Substitutions in a minibinder against UPF0146 protein AKJ37_00100

The starting design was a 63-residue minibinder that laid two helices across a loop-rich surface of UPF0146 protein AKJ37_00100, from candidate division MSBL1. Nothing was measured experimentally: all structures and binding effects are computational predictions.

Target sequence: MAQWISENYSTADKIIEIGIGNTPQVISKLKEELENCELIATDIRKVDTPEGVKSVKDDITKPELSFYENADLIFSIRPPPDLHPQLNKIARRVKGDLLIKPADSEESPSWGELVNYRGAAFYILKLS

Starting binder: NNETPAEKRARVDDEYFDMLRKIQIRRQEIGSDAGRRAAYQEYRRELDAFSAREGMPPRNRYQ

Predicted starting complex, target first:
């Protein structure tokens, strides 16, 4: 997934991960690959992030939209499906693309385009 | 109950998402995608039961 993002968003100015939790691997790879991109990781708790990644405490059920403005891509890994509408709403409000990696096919969003890339499957919603 | 409809919706949303946050914290410690889904399905029943007790439809991933 990280390599696909690096290839398809190589000129992005701002990319946001929602709900980073304990999984910094994707955004760390993006930091290595995207020299001029602002990288932001959000979570409902203040969490430590890799160097060069801005950490933001935000609850997407009551979001501060200014954090998400001008995002070229917003992505979330294994979000609970109940949060799919909130993710969609944020992405639509700021007109950023949305990428979701579900935990399995049973947790897939009902919207977006399925991408299969080197054995990984995820969904992209183009809104920009 | 002396709740307005707006007050009830706010309380129900807050309680629902509090339950969901607890589920997600537990899921983050599970090492497999199948296990994460099974845990979610278990708590899904609790979330639906809560919605029913409040007289609300289940939140089946409405857009």
């Amino acid at each position: 997934m990280a390599q696909w993002i690096s290839e398809n968003y190589s000129t992005a100015d701002k990319i946001i991960e929602i709900g980073i939790g304990n999984t910094p691997q994707v955004i760390s790879k993006l930091k290595e690959e995207l020299e001029n991109c602002e990288l932001i990781a959000t979570d409902i708790r203040k969490v430590d992030t890799p160097e060069g990644v801005k950490s933001v405490k935000d609850d997407i059920t009551k979001p501060e939209l200014s954090f998400y403005e001008n995002a070229d891509l917003i992505f979330s890994i294994r979000p609970p499906p109940d949060l799919h509408p909130q993710l969609n709403k944020i992405a639509r409000r700021v007109k950023g693309d949305l990428l979701i990696k579900p935990a399995d096919s049973e947790e897939s969003p009902s919207w977006g385009e399925l991408v299969n890339y080197r054995g990984a499957a995820f969904y992209i919603l183009k809104l920009s | 109950n002396n709740e307005t409809p707006a007050e009830k919706r706010a309380r129900v949303d807050d309680e629902y998402f509090d339950m969901l946050r607890k589920i997600q914290i537990r899921r983050q410690e599970i090492g497999s995608d199948a296990g994460r889904r099974a845990a979610y399905q278990e708590y899904r029943r609790e979330l639906d039961a809560f919605s029913a007790r409040e007289g609300m439809p289940p939140r089946n991933r409405y857009q």

On binder helix 1, Phe17, Leu20 and Gln24 covered a largely nonpolar patch formed by the target's Thr61, Pro80 and Leu83. Around it, the binder's Asp14, Arg21 and Arg27 made salt bridges to target Lys62, Asp59 and Glu107, respectively. On helix 2, Asp33 paired with target Arg78, and Arg37 with target Asp104. The target's Asp82 was held by the binder's Tyr16, Tyr40 and Arg44.

Design 1. L20W + Q24Y + R37Y + R44Y sharply diminished predicted binding. No reliable pose emerged. Larger rings at binder positions 20 and 24 may have crowded target Pro80, while the tyrosines on helix 2 could not replace the salt bridges to target Asp104 and Asp82.

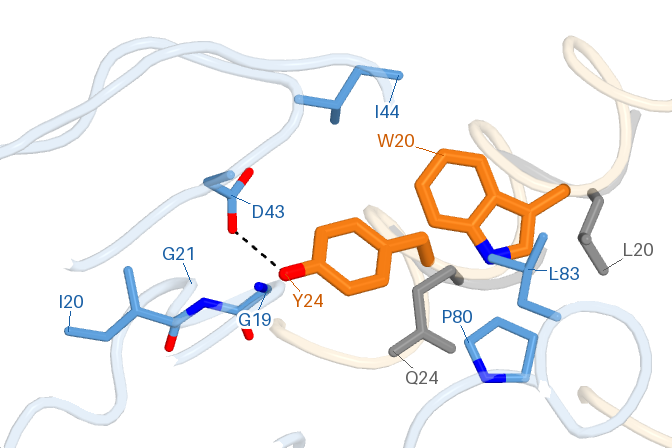
L20W and Q24Y near target Ile44, Pro80 and Leu83, with old side chains gray, new ones orange and target residues blue. In every panel, a dashed line is a polar contact in that particular model; the text follows the consensus of the predictions, so the two can differ.

Design 2. With E29F + R59Q, predicted affinity fell. The binder's Glu29 had only grazed target Asn22, and its loop residue Arg59 had no lasting partner, so the old contacts do not explain why the placement became uncertain.

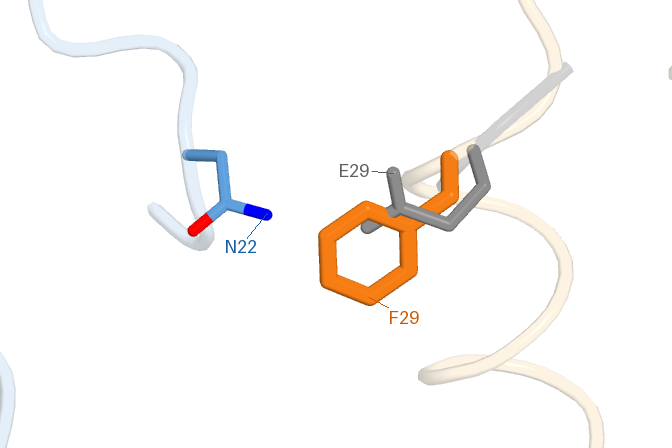
E29F beside target Asn22.

Design 3. Q28T + R37K was expected to hurt, and the binder had no well-defined position. Gln28 had been marginal, but Arg37 had lain against target Asp104 and Glu106. Lysine keeps the charge but lacks the broad guanidinium group, which may have mattered there.

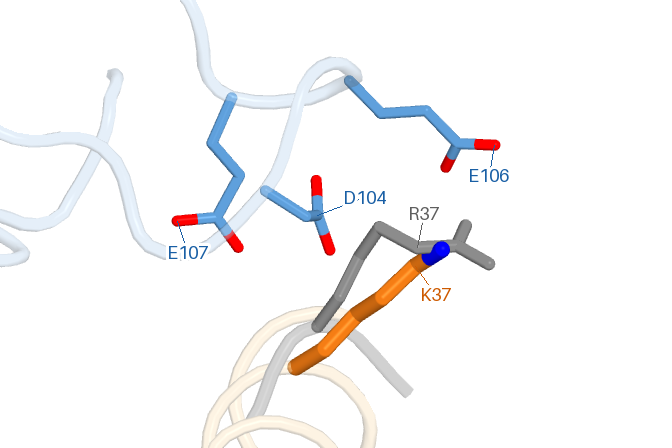
R37K with target Asp104, Glu106 and Glu107.

Design 4. Predicted binding was reduced by F17Y + Q28L. Binder Phe17 had rested on target Thr61 and Leu83, where an added hydroxyl might fit poorly, and leucine removed a polar group near target Arg45. The pose was too uncertain to check either idea.

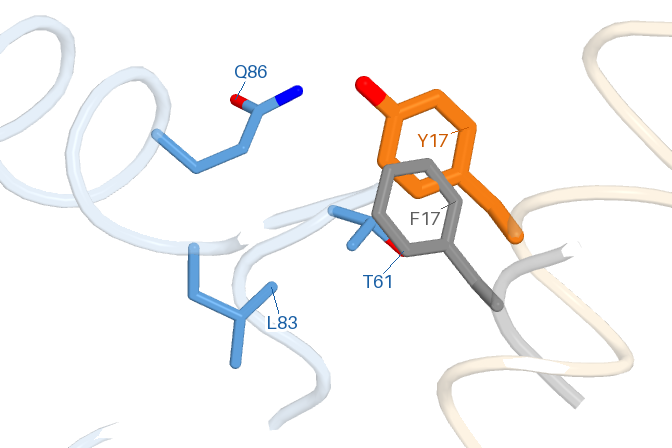
F17Y near target Thr61, Leu83 and Gln86.

Design 5. The modelled interface deteriorated with F17N + R27Y, leaving no dependable pose. The pair removed both the ring against target Thr61 and Leu83 and the charge facing target Glu107; either loss could have contributed.

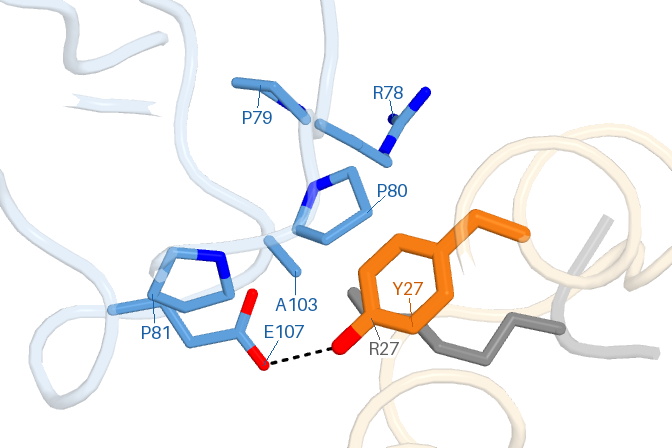
R27Y near target Arg78, Pro80 and Glu107.

Design 6. Y16F + L20F lowered predicted affinity. Phenylalanine lacks the hydroxyl through which binder Tyr16 had bonded to target Asp82, and may have been too bulky for Leu20's place against target Pro80 and Leu83. The docking was unresolved, and the starting design remained the current lead.

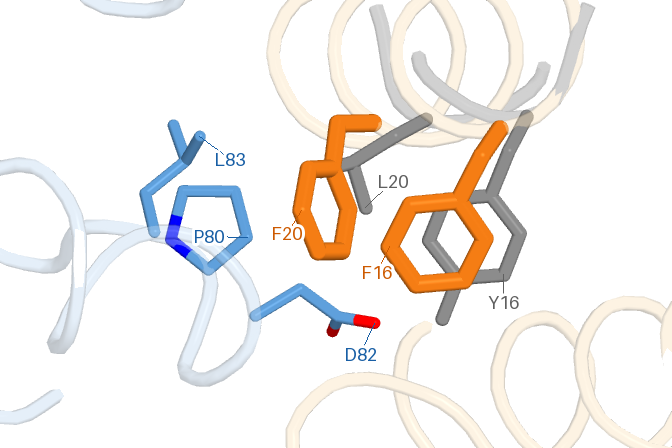
Y16F and L20F, overlaid on the earlier pose, with target Pro80, Asp82 and Leu83.

Design 7. R27F + Q28H was predicted to boost binding. Binder Phe27 gave up the salt bridge to target Glu107 and lay on Pro80. Where Gln28 had scarcely reached the target, His28 hydrogen-bonded to its Asp43 and leaned on its Arg45, plausibly providing a new anchor. The binder shifted, bringing Ile23 onto target Pro80 and breaking the bonds from Asp14 and Tyr16 to target Lys62 and Asp82. This became the current lead.

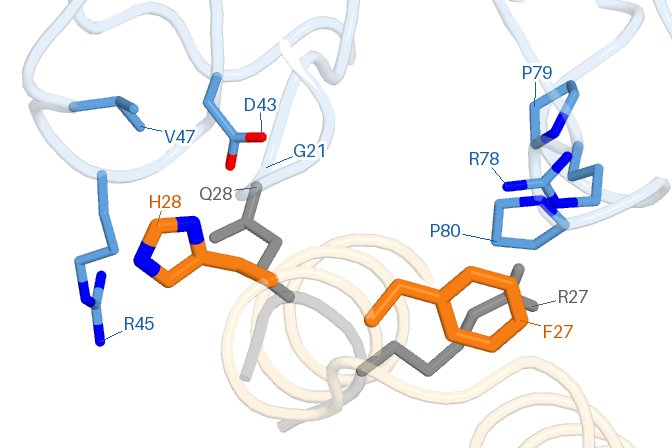
R27F and Q28H with target Asp43, Arg45 and Pro80, the old binder overlaid on the new pose.

Design 8. Predicted affinity fell steeply with Q24M + F27R, and no credible pose remained. In the current lead, binder Gln24 hydrogen-bonded to target Asp59 and the Ile60 backbone, which methionine's side chain could not reproduce. Losing those bonds together with the ring on target Pro80 may have undermined the shifted arrangement.

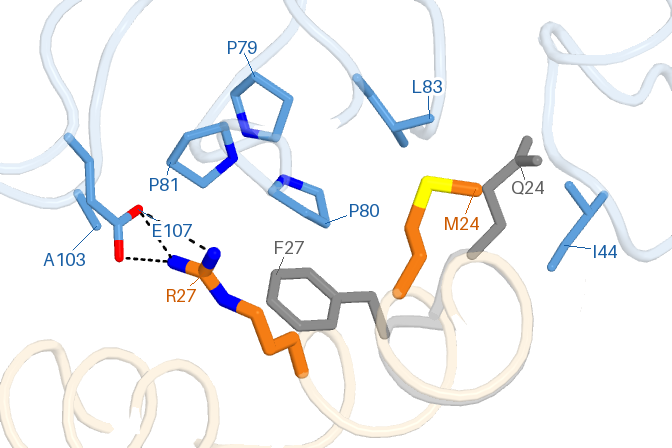
Q24M and F27R near target Ile44, Pro80, Leu83 and Glu107.

Design 9. Y16Q + F27R improved predicted binding. Binder Tyr16 had been only brushing target Asp82, and Gln16 made no persistent contact. The restored Arg27 lay on target Pro80, as phenylalanine had, but also bonded to the Arg78 backbone and paired with Glu107. The binder moved again, setting Gln24 on target Pro80 and His28 on Gly21. Since design 8 also had Arg27, its value apparently depended on the rest of the helix. Both substitutions were carried forward.

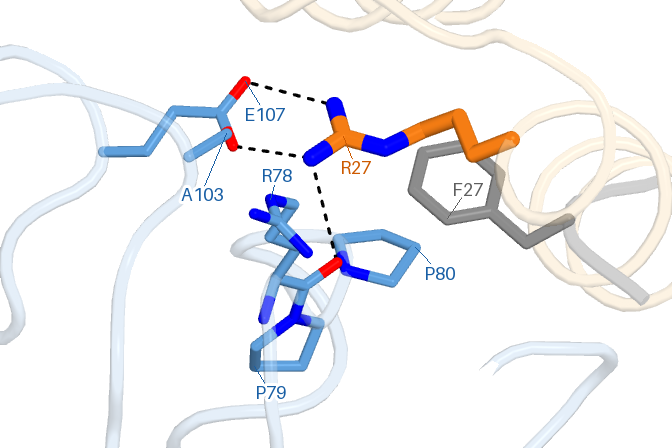
F27R with target Arg78, Pro80 and Glu107.

Design 10. D14E + Q24M left predicted binding essentially unchanged. The longer Glu14 reached target Lys62, and Met24 added target Ile60 to the Pro80 and Leu83 contacts that glutamine had made. Those gains may have been offset in the binder's tail, where Asn60 and Tyr62 lost hold of target Gln86. Design 9 stayed the current lead.

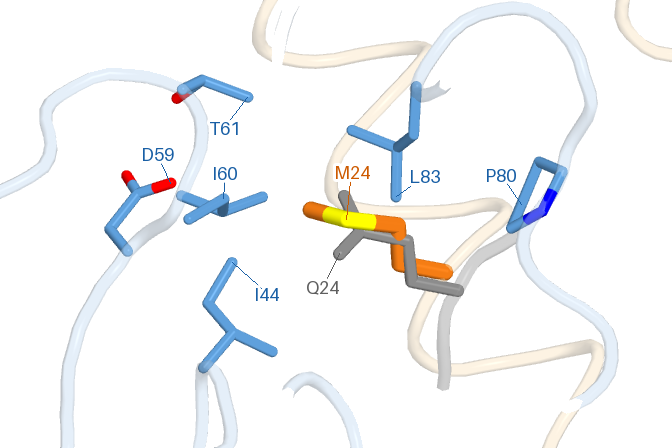
Q24M among target Ile60, Thr61, Pro80 and Leu83.

Design 11. With D14E + F17K + Q24M + S51D, predicted affinity rose. Binder Glu14 and Met24 made the same contacts as in design 10, Lys17 took over phenylalanine's contact with target Thr61, and Asp51, like the serine before it, had no stable partner. Comparison with design 10 points to F17K, S51D or both, though their contacts give no clear reason. This design became the current lead.

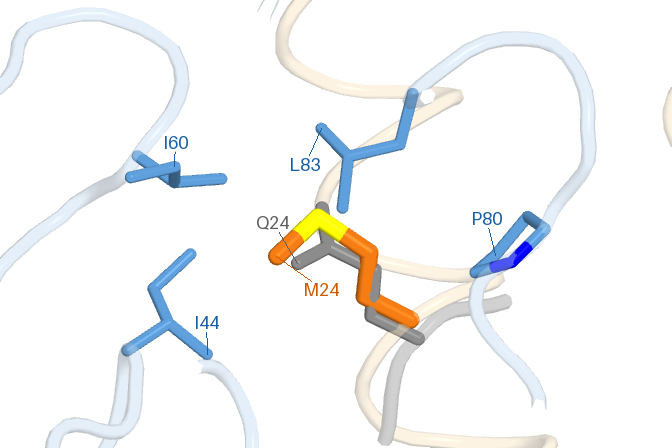
Q24M with target Ile44, Ile60, Pro80 and Leu83.

Design 12. K17E + M24D + Y40F + R61Q was expected to hurt badly, and the binder could not be placed reliably. Aspartate put a charge where Met24 had met the target's nonpolar Ile60, Pro80 and Leu83, while Phe40 lacked the hydroxyl for bonding to target Asp82. Both are plausible costs, but neither was tested alone.

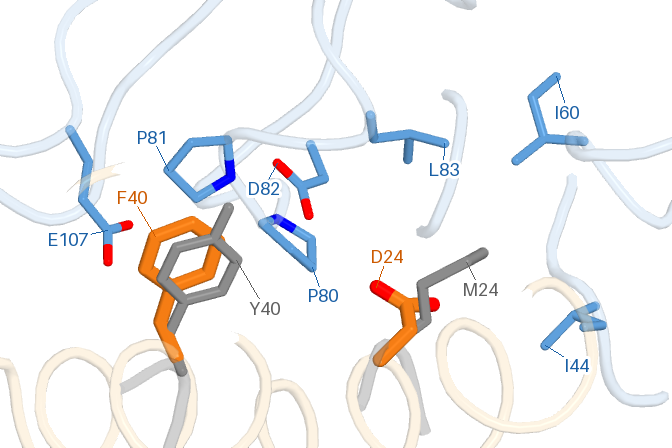
M24D and Y40F, overlaid on the earlier pose, near target Ile60, Pro80, Asp82 and Leu83.

Design 13. K17N + I25E + R27Y + Y62F diminished predicted binding. Binder Asn17 still touched target Thr61, but Glu25 lost isoleucine's contact with target Arg45. Tyr27 covered target Pro79 and Pro80 and hydrogen-bonded to Glu107, giving up the salt bridge and the bond to the Arg78 backbone. Phe62 lost the bond to the target's Glu106 backbone, and binder Asp33 parted from target Arg78. Extra ring packing apparently did not repay these losses.

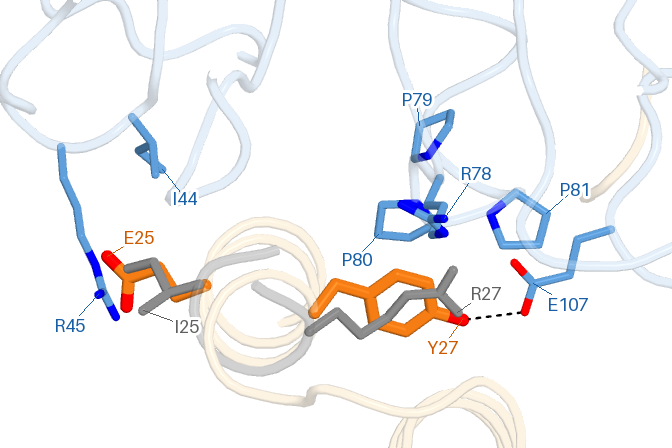
I25E and R27Y with target Ile44, Arg45, Pro80 and Glu107.

Design 14. The modelled interface deteriorated markedly with E14D + Y62E. The shorter Asp14 hardly reached target Lys62. Binder Glu62 found a hydrogen bond to target Ser110 but lost tyrosine's packing on Pro81 and its bond to the Glu106 backbone. It also brought negative charge toward an already acidic target loop, a likely penalty.

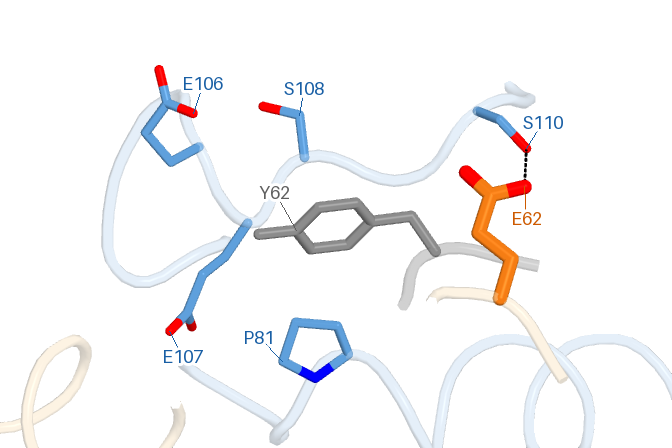
Y62E near target Pro81, Glu106 and Ser110.

Design 15. Predicted binding was reduced with R36M + R37K + R44M + L47A. Binder Met36 removed a like-charge pairing with target Arg78, and position 47 stayed peripheral. However, Lys37 kept the bridge to target Asp104 but not to Glu106, Met44 gave up the one to Asp82, and Arg27 lost target Glu107. Weaker pairing with these acids probably outweighed any relief.

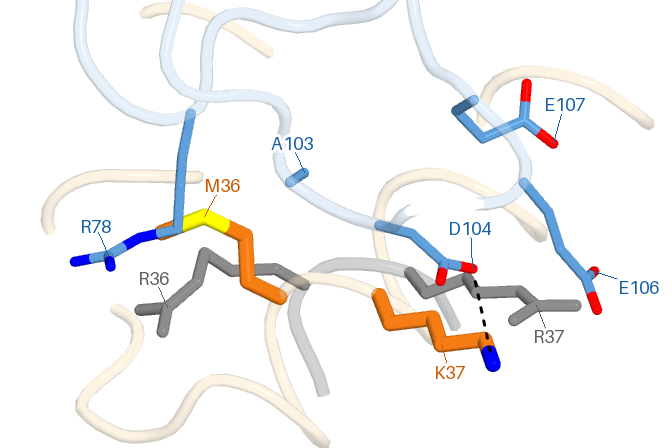
R36M and R37K with target Arg78, Asp104 and Glu106.

Design 16. E14D + K17F + R27Y + H28Q lowered predicted affinity. Binder Asp14 kept the bridge to target Lys62 this time, and Phe17 rested on Thr61. Tyr27 again traded the salt bridge to target Glu107 for a hydrogen bond, while Gln28 held target Asp43 but lost Gly19. Binder Tyr40 also slipped off target Pro80, so the cost may have been spread over several sites.

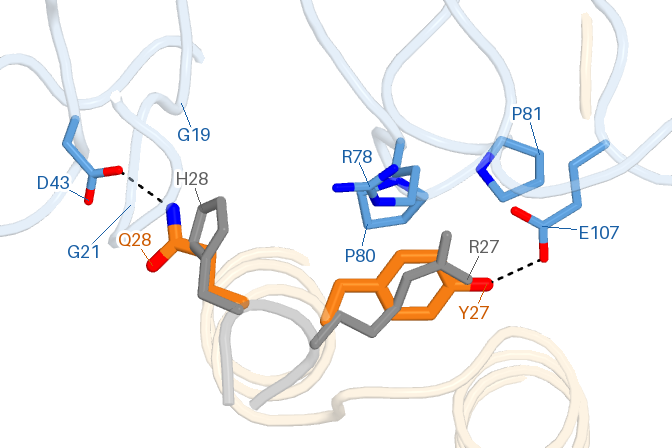
R27Y and H28Q with target Gly21, Asp43, Pro80 and Glu107.

Design 17. L47I + R59K was predicted to diminish binding. Binder Leu47 had only skimmed target Asp82, and neither Arg59 nor the new residues held a regular contact. Tyr40 lost its bond to the target's Asp82 backbone, hinting at an indirect effect, but the contacts explain little here.

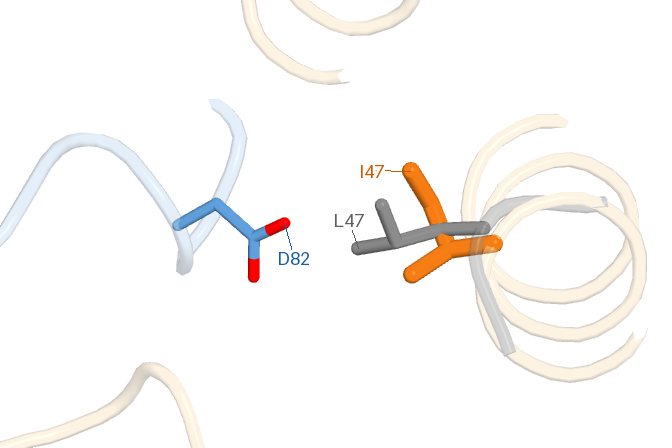
L47I near target Asp82.

Design 18. A6E + Q16L + I23Y + H28Q caused a large fall in predicted affinity, with no trustworthy pose. Binder positions 6 and 16 had been clear of the target. Tyrosine may have been too large for Ile23's spot on target Pro80, and glutamine removed the ring that had lain on target Gly19 and Gly21.

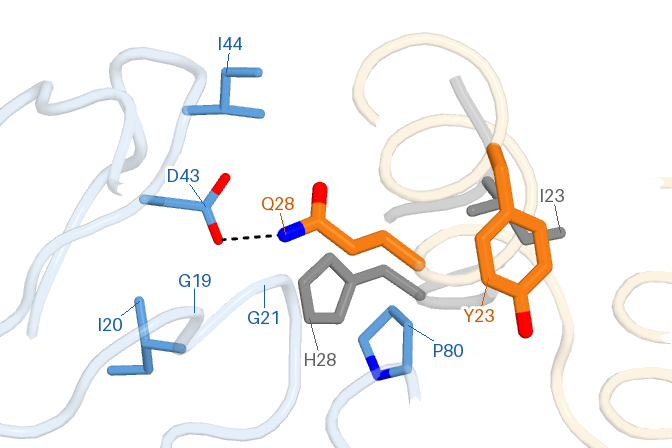
I23Y and H28Q near target Gly19, Gly21, Asp43 and Pro80.

Design 19. Predicted binding was greatly reduced by K17S + R21E + M24D + Q63I, and the pose was again undetermined. Binder Arg21 had paired with target Asp59 and bonded to Thr61, so glutamate probably turned attraction into repulsion. Asp24 again put a charge at the nonpolar patch, whereas Gln63 had been only at the fringe.

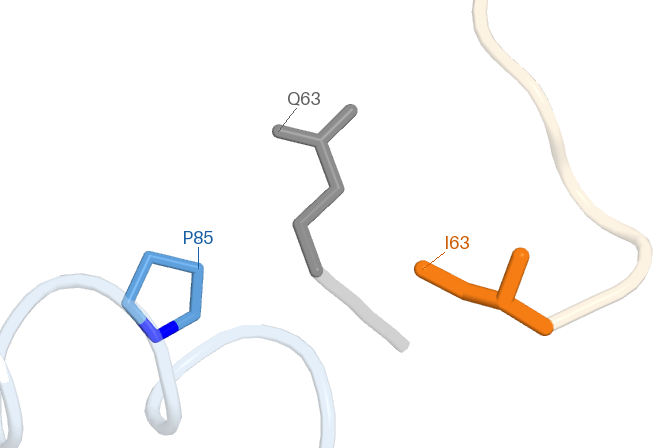
Q63I, overlaid on the earlier pose, beside target Pro85.

The best overall was design 11, whose predicted binding was far better than that of the start and whose modelled interface was well defined. It carried D14E + Y16Q + F17K + Q24M + Q28H + S51D.

Final binder: NNETPAEKRARVDEEQKDMLRKIMIRRHEIGSDAGRRAAYQEYRRELDAFDAREGMPPRNRYQ

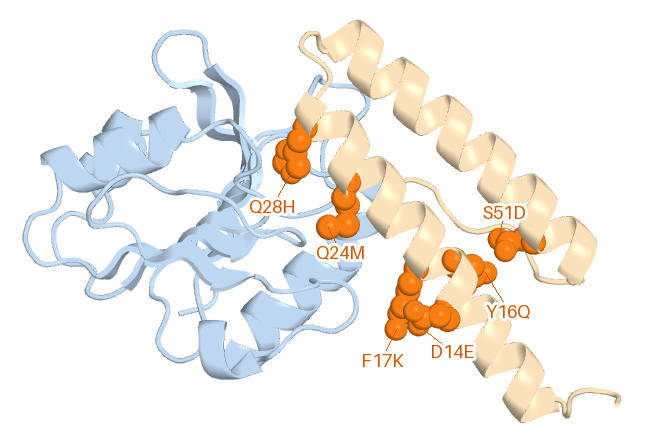
The final complex, with the target pale blue, the binder pale orange and side chains that differ from the start as orange spheres.

For this target, the predictions favored a compact nonpolar center surrounded by matched charges, although substitutions always came in groups and individual preferences are inferred. The center was made of aliphatic side chains on binder helix 1: Leu20 on target Thr61, Ile23 on target Pro80, and Met24 against target Ile60, Pro80 and Leu83. Beside them, binder His28 offered a flat ring to target Gly19 and Gly21 and a hydrogen bond to Asp43.

Around this, the models favored arginines at binder positions 21, 27, 37 and 44, facing target Asp59, Glu107, Asp104 with Glu106, and Asp82, respectively. Acids at binder positions 14, 29 and 33 met target Lys62, Arg45 and Arg78. Tyrosines supplied both packing and hydrogen bonds, at binder positions 40 and 43 around target Asp82 and at 62 by target Pro81 and Glu106. The predictions argued against large rings at binder positions 20 and 23, acids at 21, 24 and 62, and removing the positive charges that faced the target's acidic residues.